# Reading mutations in a nanobody against an AIDA repeat-containing protein

The target is an AIDA repeat-containing protein from *Escherichia coli*.

Target sequence: EQGAANNILLTNGGVLTVESDTTSAKTQVNAGGREIVKTKATATGTTLTGGEQIIEGVANETTINDGGIQTVSANGEAIKTTINEGGTLTVNDNGKATDIIQNSGAALQTSTANGIEISGTHQYGTFSIAGNLATNVLLENGGNLLV

Starting nanobody, numbered sequentially along the chain: QVQLVESGGGLVQPGGSLRLSCAASGSDFRYIDYGWYRQAPGKQRELVAHIDWLGRTNYADSVKGRFTISRDNAKNTVYLQMNSLKPEDTAVYYCNEGNEGWRVSPSGVTYTYGSWGQGTQVTVSS

The predicted pose of the binder on its target:
Amino acid sequence: EQGAANNILLTNGGVLTVESDTTSAKTQVNAGGREIVKTKATATGTTLTGGEQIIEGVANETTINDGGIQTVSANGEAIKTTINEGGTLTVNDNGKATDIIQNSGAALQTSTANGIEISGTHQYGTFSIAGNLATNVLLENGGNLLV
Amino acid sequence: QVQLVESGGGLVQPGGSLRLSCAASGSDFRYIDYGWYRQAPGKQRELVAHIDWLGRTNYADSVKGRFTISRDNAKNTVYLQMNSLKPEDTAVYYCNEGNEGWRVSPSGVTYTYGSWGQGTQVTVSS
Repeated sequence: EQGAANNILLTNGGVLTVESDTTSAKTQVNAGGREIVKTKATATGTTLTGGEQIIEGVANETTINDGGIQTVSANGEAIKTTINEGGTLTVNDNGKATDIIQNSGAALQTSTANGIEISGTHQYGTFSIAGNLATNVLLENGGNLLV
Repeated sequence: QVQLVESGGGLVQPGGSLRLSCAASGSDFRYIDYGWYRQAPGKQRELVAHIDWLGRTNYADSVKGRFTISRDNAKNTVYLQMNSLKPEDTAVYYCNEGNEGWRVSPSGVTYTYGSWGQGTQVTVSS
């Protein structure tokens, strides 16, 4: 039987760990909360409002609001993350983040290191990082690109 | 089944230094927050220093500038460097894994409580 967690609310030090071959849906992560998505696990529809999400597996359709942080760890993949004002997306080495929507005031923190693949759209058009090349990247509100 | 083992305590003269270590096993150390707490005889346990998974730190006012918490993710170990020790620092020091919550696995959903070590004695005496 495959485990799943739906509609979990995380706050004040609460952690949800989604193990390999399991899933979570519609997790709400407020300040002090943390969702950890392990290798071969999938989280869909997580909302980060002051909380943190850490991805070794796959996260689909994550929304990052003010104070929220999504971190894509090695070999993790974020697909269709929306980053709103005050939110942060961090992509570490060998991380992938595709179909990202970077709204005004959203921070992207990453590098051009090998294995990083990022693509998405912000208010000035499409942007990408691949093959150690960054094109049309928008850095605001604490965003950072290490070359 | 997280286990935390503290070490590095001992007897030291005022003004001296000690380095405490907390070895963690059976956890996802890299993504978890840790703290050092202390309890002197007749007193309640108090937070000394806290470090989150990103390395951000917080200290009790009584130890700011003298104590430094750090972590080594490769060794699954948390440290407390204690400098300029005073008699009032005498206490049993405890390592704590403070996060708790749910773990979703193919076999089901389980709840995990935070963990404490057994403690290590620090005595500051002339």

Every structure and binding effect here is inferred by computation, and none has been measured.

## 1. Positions 101, 105 and 107

True or false: changing glycine 101 to alanine, serine 105 to histidine and serine 107 to glycine weakens the nanobody's predicted binding.

Result: False, it is predicted to strengthen, and this variant becomes the working design.

The contacts offer little explanation. In CDR3, position 101 still grazes target Val15, 105 still rests against target Glu19, and 107 makes no lasting contact. Binder Asp28 is relieved of a like-charge encounter with Glu19, but binder Arg56 and Trp53 lose contacts with target Glu52 and Thr71, respectively. No single mutation can take the credit.

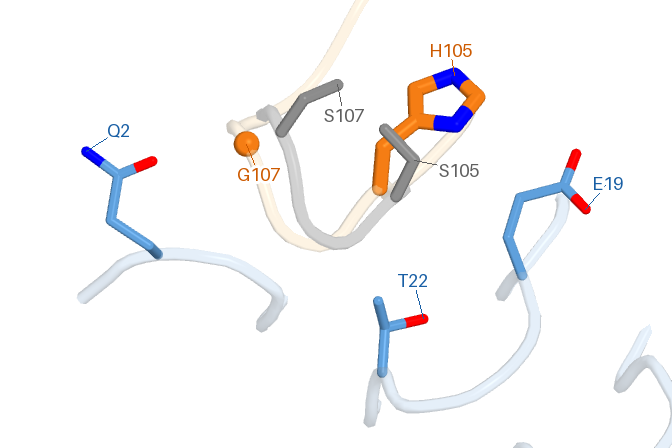
Serine 105 to histidine and serine 107 to glycine, with old side chains gray, new ones orange, and target Gln2, Glu19 and Thr22 blue. Dashes in these pictures mark polar contacts in a single prediction; some don't hold up in repeat predictions, and the text doesn't count them.

## 2. Position 32

What is the verdict on isoleucine 32 to phenylalanine?

Result: Highly beneficial to predicted binding. The working design takes it on.

Both side chains lie against target Val15 from CDR1, but the broad aromatic ring may cover that hydrophobic spot more fully. Elsewhere, binder Trp102 gains contact with target Ile8, while binder Asp28 approaches the like-charged target Glu56.

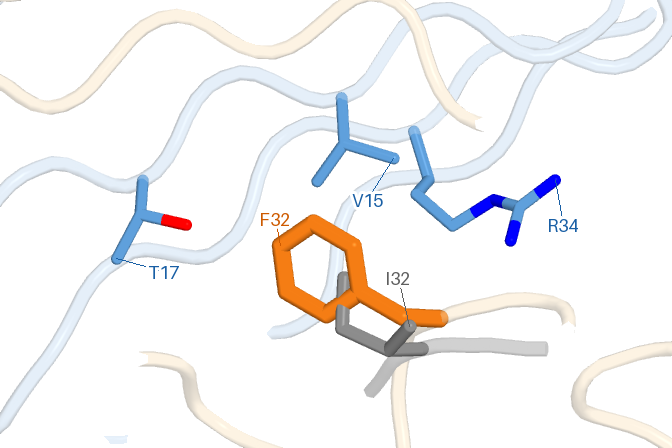
Isoleucine 32 to phenylalanine, with target Val15, Thr17 and Arg34.

## 3. Positions 30, 54 and 99

Is a variant combining arginine 30 to lysine, leucine 54 to tyrosine and asparagine 99 to glutamine worth pursuing?

Result: No, it is predicted to bind far worse.

Position 30 loses its salt bridge to target Glu56, although Tyr54 in CDR2 gains a hydrogen bond to target Glu52. The longer Gln99 touches target Gly13 and Val15 but lacks asparagine's hydrogen bond to the Gly13 backbone. Binder Trp102 also leaves target Ile8. This variant alone cannot tell us which loss matters.

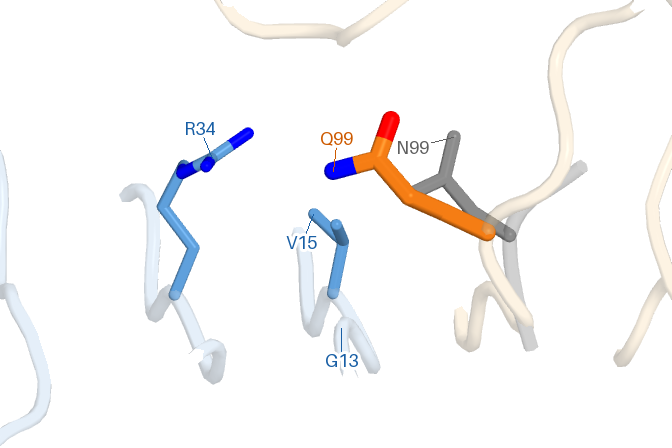
Asparagine 99 to glutamine, with target Gly13, Val15 and Arg34.

## 4. Positions 33, 53 and 105

Plainly put, do aspartate 33 to alanine, tryptophan 53 to threonine and histidine 105 to asparagine together help or harm?

Result: They harm predicted binding severely.

The variant cannot be placed reliably on the target, so we can reason only from what is removed. Binder Asp33 forms a salt bridge with target Arg34, Trp53 covers target Arg34, Glu52 and Ile54, and His105 meets target Glu19. Removing two partners of Arg34 at once is a plausible cause.

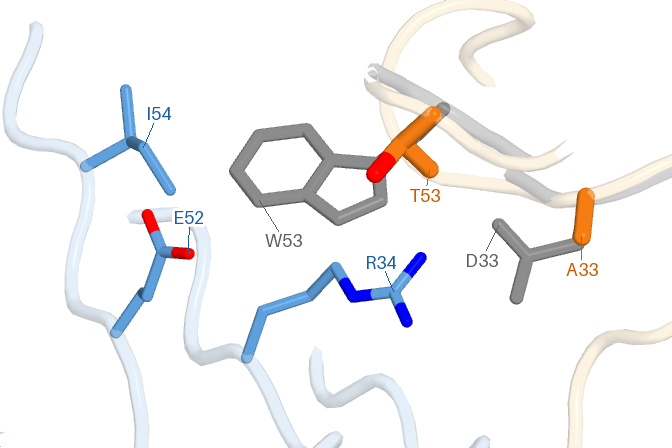
Tryptophan 53 to threonine and aspartate 33 to alanine, laid onto the working design's pose, with target Arg34, Glu52 and Ile54.

## 5. Positions 31, 99 and 104

Would you tell a supervisor that tyrosine 31 to proline, asparagine 99 to methionine and valine 104 to isoleucine make a better binder than the working design?

Result: No, a much poorer one is predicted.

Ile104 keeps its backbone bonds and additionally reaches target Ala5, Leu16 and Val18. However, Pro31 lacks tyrosine's contact with target Ile54 and its hydrogen bond to target Glu56. Binder positions 99 and 100 both lose hydrogen bonds to target Gly13. The extra packing may be too little to repay these losses.

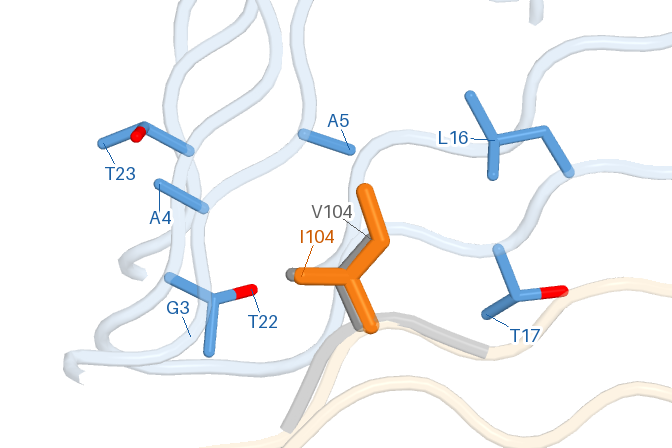
Valine 104 to isoleucine, with target residues including Ala5, Leu16 and Thr22.

## 6. Position 32

True or false: phenylalanine 32 to tryptophan weakens predicted binding.

Result: True, and by a wide margin.

Phenylalanine sits against target Val15, whereas tryptophan leaves no trustworthy model of the complex. Its double ring may simply be too large for a space that suits a single ring.

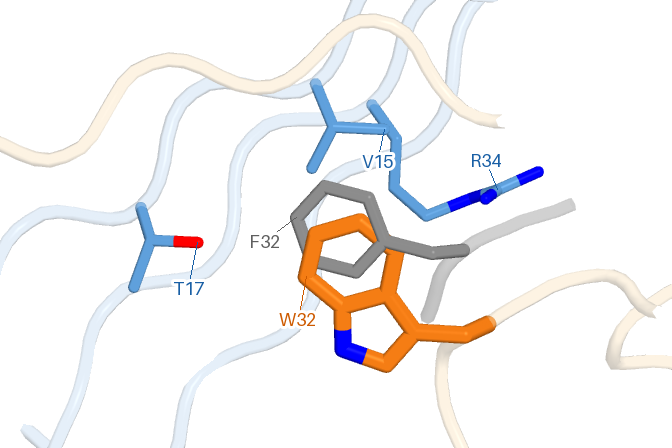
Phenylalanine 32 to tryptophan, with target Val15, Thr17 and Arg34.

## 7. Positions 99, 102 and 105

How should we judge asparagine 99 to alanine, tryptophan 102 to alanine and histidine 105 to leucine?

Result: Strongly detrimental to computed binding.

Ala102 keeps the backbone pairing with target Val15 and Thr17 but cannot reach the hydrophobic patch that tryptophan covers: target Ile8, Leu10 and Leu16. Ala99 loses the hydrogen bond to target Gly13, while Leu105 still touches target Glu19. Backbone pairing seems insufficient without side-chain support, though no mutation is isolated here.

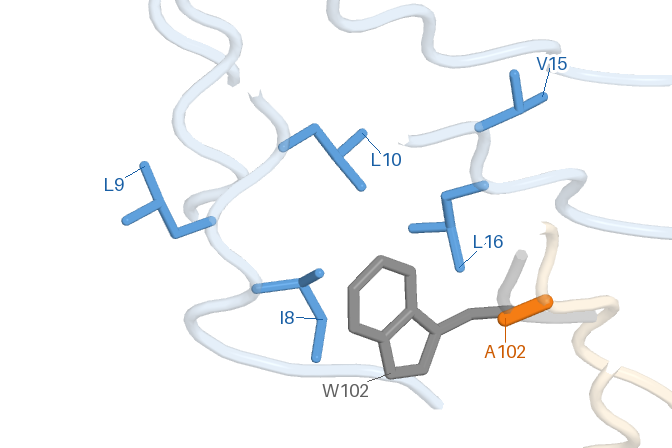
Tryptophan 102 to alanine, with target residues including Ile8, Leu10 and Leu16.

## 8. Position 33

Is aspartate 33 to leucine worth taking further?

Result: No, predicted binding is much worse.

Aspartate pairs with the positive charge of target Arg34. Leucine is similar in size but nonpolar, and no dependable binding arrangement emerges. Since the variant containing Ala33 behaves likewise, the salt bridge probably anchors the interface.

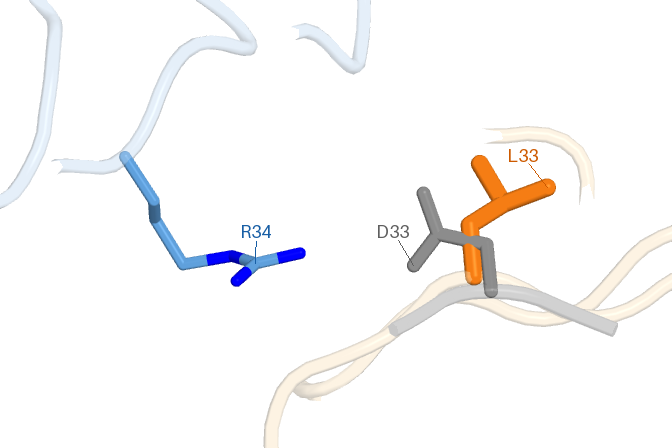
Aspartate 33 to leucine, with target Arg34.

## 9. Position 30

Does arginine 30 to lysine, by itself, help or harm?

Result: Neither, really. Predicted binding is about the same, and Arg30 stays.

Arginine bridges to target Glu56 but also lies near the positive target Lys38. Lysine only brushes Glu56, so losing an attraction and a repulsion may roughly cancel. This suggests that variant 3 suffers from its other mutations or their combination.

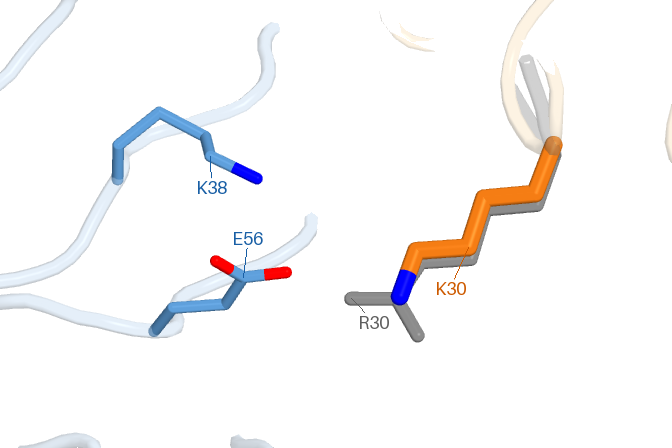
Arginine 30 to lysine, with target Lys38 and Glu56.

## 10. Position 31

Does tyrosine 31 to isoleucine give a better binder than the working design?

Result: No, it is predicted to be poorer.

Isoleucine keeps the backbone hydrogen bond to target Arg34 and the contact with Ile36, and adds one with Val15. Like proline, though, it misses target Ile54 and Glu56, and binder Glu100 loses its bond to target Gly13. Tyrosine's long, hydroxyl-tipped ring seems better suited to this partly polar surface.

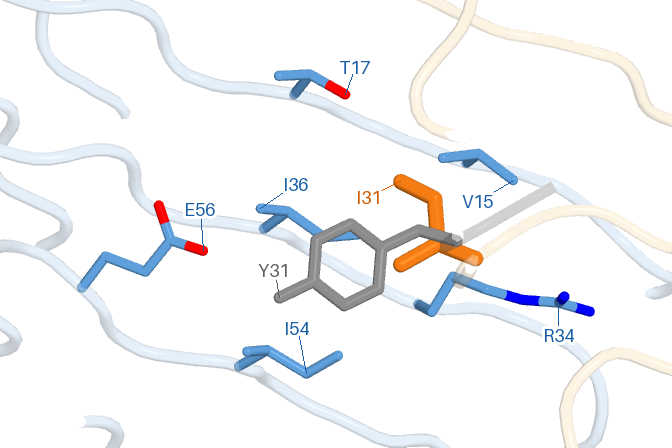
Tyrosine 31 to isoleucine, with target residues including Ile36, Ile54 and Glu56.

## 11. Positions 28, 53 and 54

True or false: aspartate 28 to asparagine, tryptophan 53 to isoleucine and leucine 54 to aspartate together weaken predicted binding.

Result: True, it becomes far weaker.

The model settles on no credible complex. The mutations remove the charge that pairs with target Lys38 and the ring covering target Arg34, Glu52 and Ile54. They also put an acid where binder Leu54 skims the acidic Glu52. Any of these could contribute.

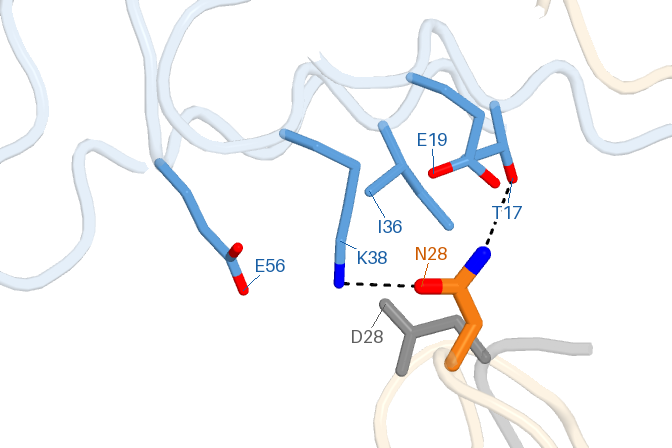
Aspartate 28 to asparagine, with target residues including Glu19, Lys38 and Glu56.

## 12. Positions 54, 100 and 106

What is the verdict on leucine 54 to serine, glutamate 100 to glycine and proline 106 to leucine?

Result: Very detrimental, according to the prediction.

The variant's position on the target is uncertain. In the working design, Leu54 hardly meets target Glu52, Glu100 pairs its backbone with target Gly13 and Val15, and Pro106 leans on target Thr22. Adding glycine and removing proline could both loosen CDR3, making that pairing harder to hold.

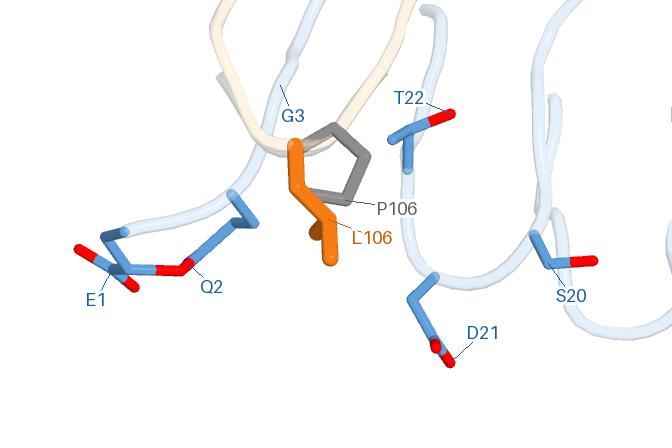
Proline 106 to leucine, with target residues including Gly3, Ser20 and Thr22.

## 13. Positions 32, 101 and 105

Is there promise in phenylalanine 32 to leucine, alanine 101 to glycine and histidine 105 to serine?

Result: No, the variant is expected to bind far worse.

Leu32 leaves target Val15 and only grazes target Arg34. Binder Asn99 and Trp102 lose their contacts with target Gly13 and Ile8, respectively. Positions 101 and 105 return to their starting residues with the same partners. The missing ring is a reasonable suspect, but the two reversions may matter too.

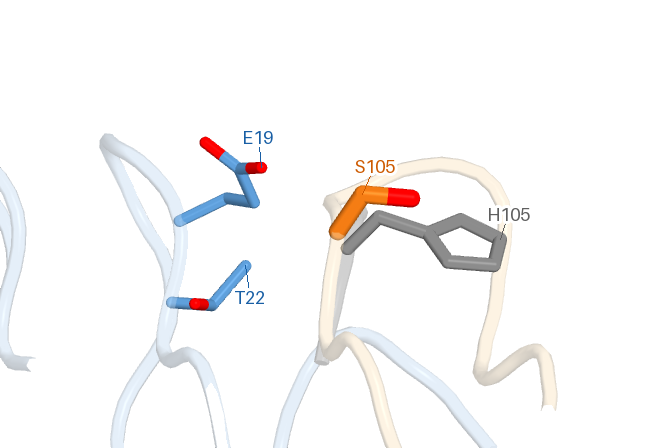
Histidine 105 to serine, with target Glu19 and Thr22.

## 14. Position 54

Does leucine 54 to lysine help or harm predicted binding?

Result: It helps, and Lys54 joins the working design.

Leucine makes only glancing contact with target Glu52, whereas lysine's long, positively charged side chain forms a salt bridge with it. That pairing likely explains the gain. Binder Arg103 also settles against target Glu19.

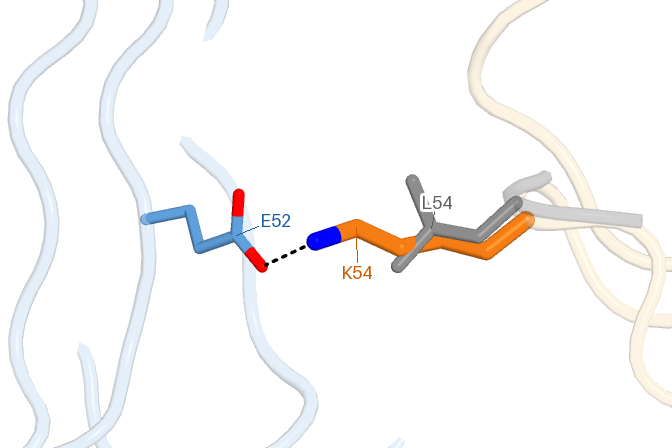
Leucine 54 to lysine, with target Glu52.

## 15. Position 53

Could you report that tryptophan 53 to aspartate improves on the working design?

Result: No, it is predicted to be a far poorer binder.

Aspartate gains a salt bridge to target Arg34 but gives up tryptophan's broad contact with Arg34, Glu52 and Ile54. Binder Lys54 also ends up near the like-charged Arg34. Together with the variants containing Thr53 and Ile53, this suggests the site needs a large ring more than another charge.

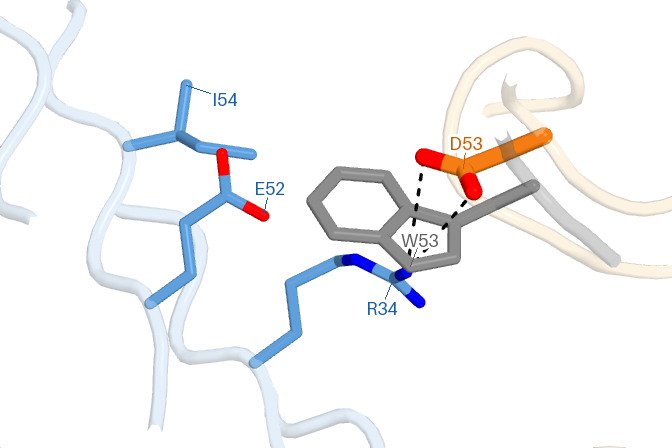
Tryptophan 53 to aspartate, with target Arg34, Glu52 and Ile54.

## What does this target want from a binder?

The best design overall is variant 14, which carries Phe32, Lys54, Ala101, His105 and Gly107. It is predicted to bind far better than the starting nanobody, with a confidently modelled interface.

Final sequence: QVQLVESGGGLVQPGGSLRLSCAASGSDFRYFDYGWYRQAPGKQRELVAHIDWKGRTNYADSVKGRFTISRDNAKNTVYLQMNSLKPEDTAVYYCNEGNEAWRVHPGGVTYTYGSWGQGTQVTVSS

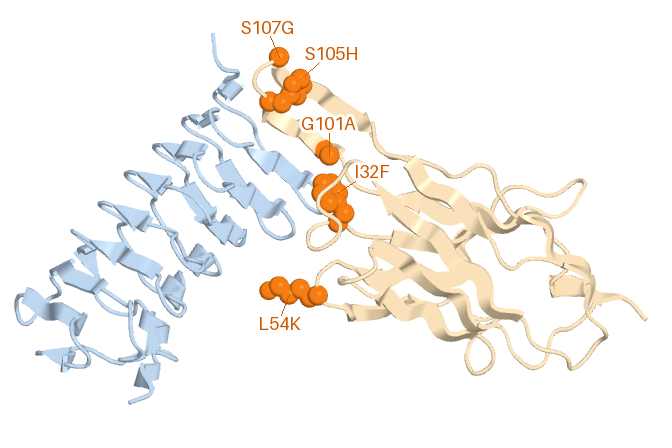
The final complex, with the target pale blue, the binder pale orange and side chains that differ from the start as orange spheres.

The predictions favor a CDR3 whose backbone, at positions 100, 102 and 104, pairs with the target from Gly13 to Glu19. Binder Trp102 covers the neighbouring hydrophobic patch, Asn99 bonds to target Gly13, and Arg103 pairs with target Glu19, although none of these is tested alone.

Single mutations give firmer guidance. The predictions favor aromatic side chains at three binder positions: tyrosine at 31 over target Ile36 and Ile54, phenylalanine at 32 against target Val15, and tryptophan at 53 across target Arg34, Glu52 and Ile54. They also favor an acid at 33 facing target Arg34 and a base at 54 facing target Glu52. Position 30 accepts arginine or lysine.

The changes to avoid, on these predictions, are enlarging Phe32 to tryptophan, replacing Asp33 with a nonpolar residue, and trading the rings at 31 or 53 for smaller side chains, even when the trade offers a new salt bridge.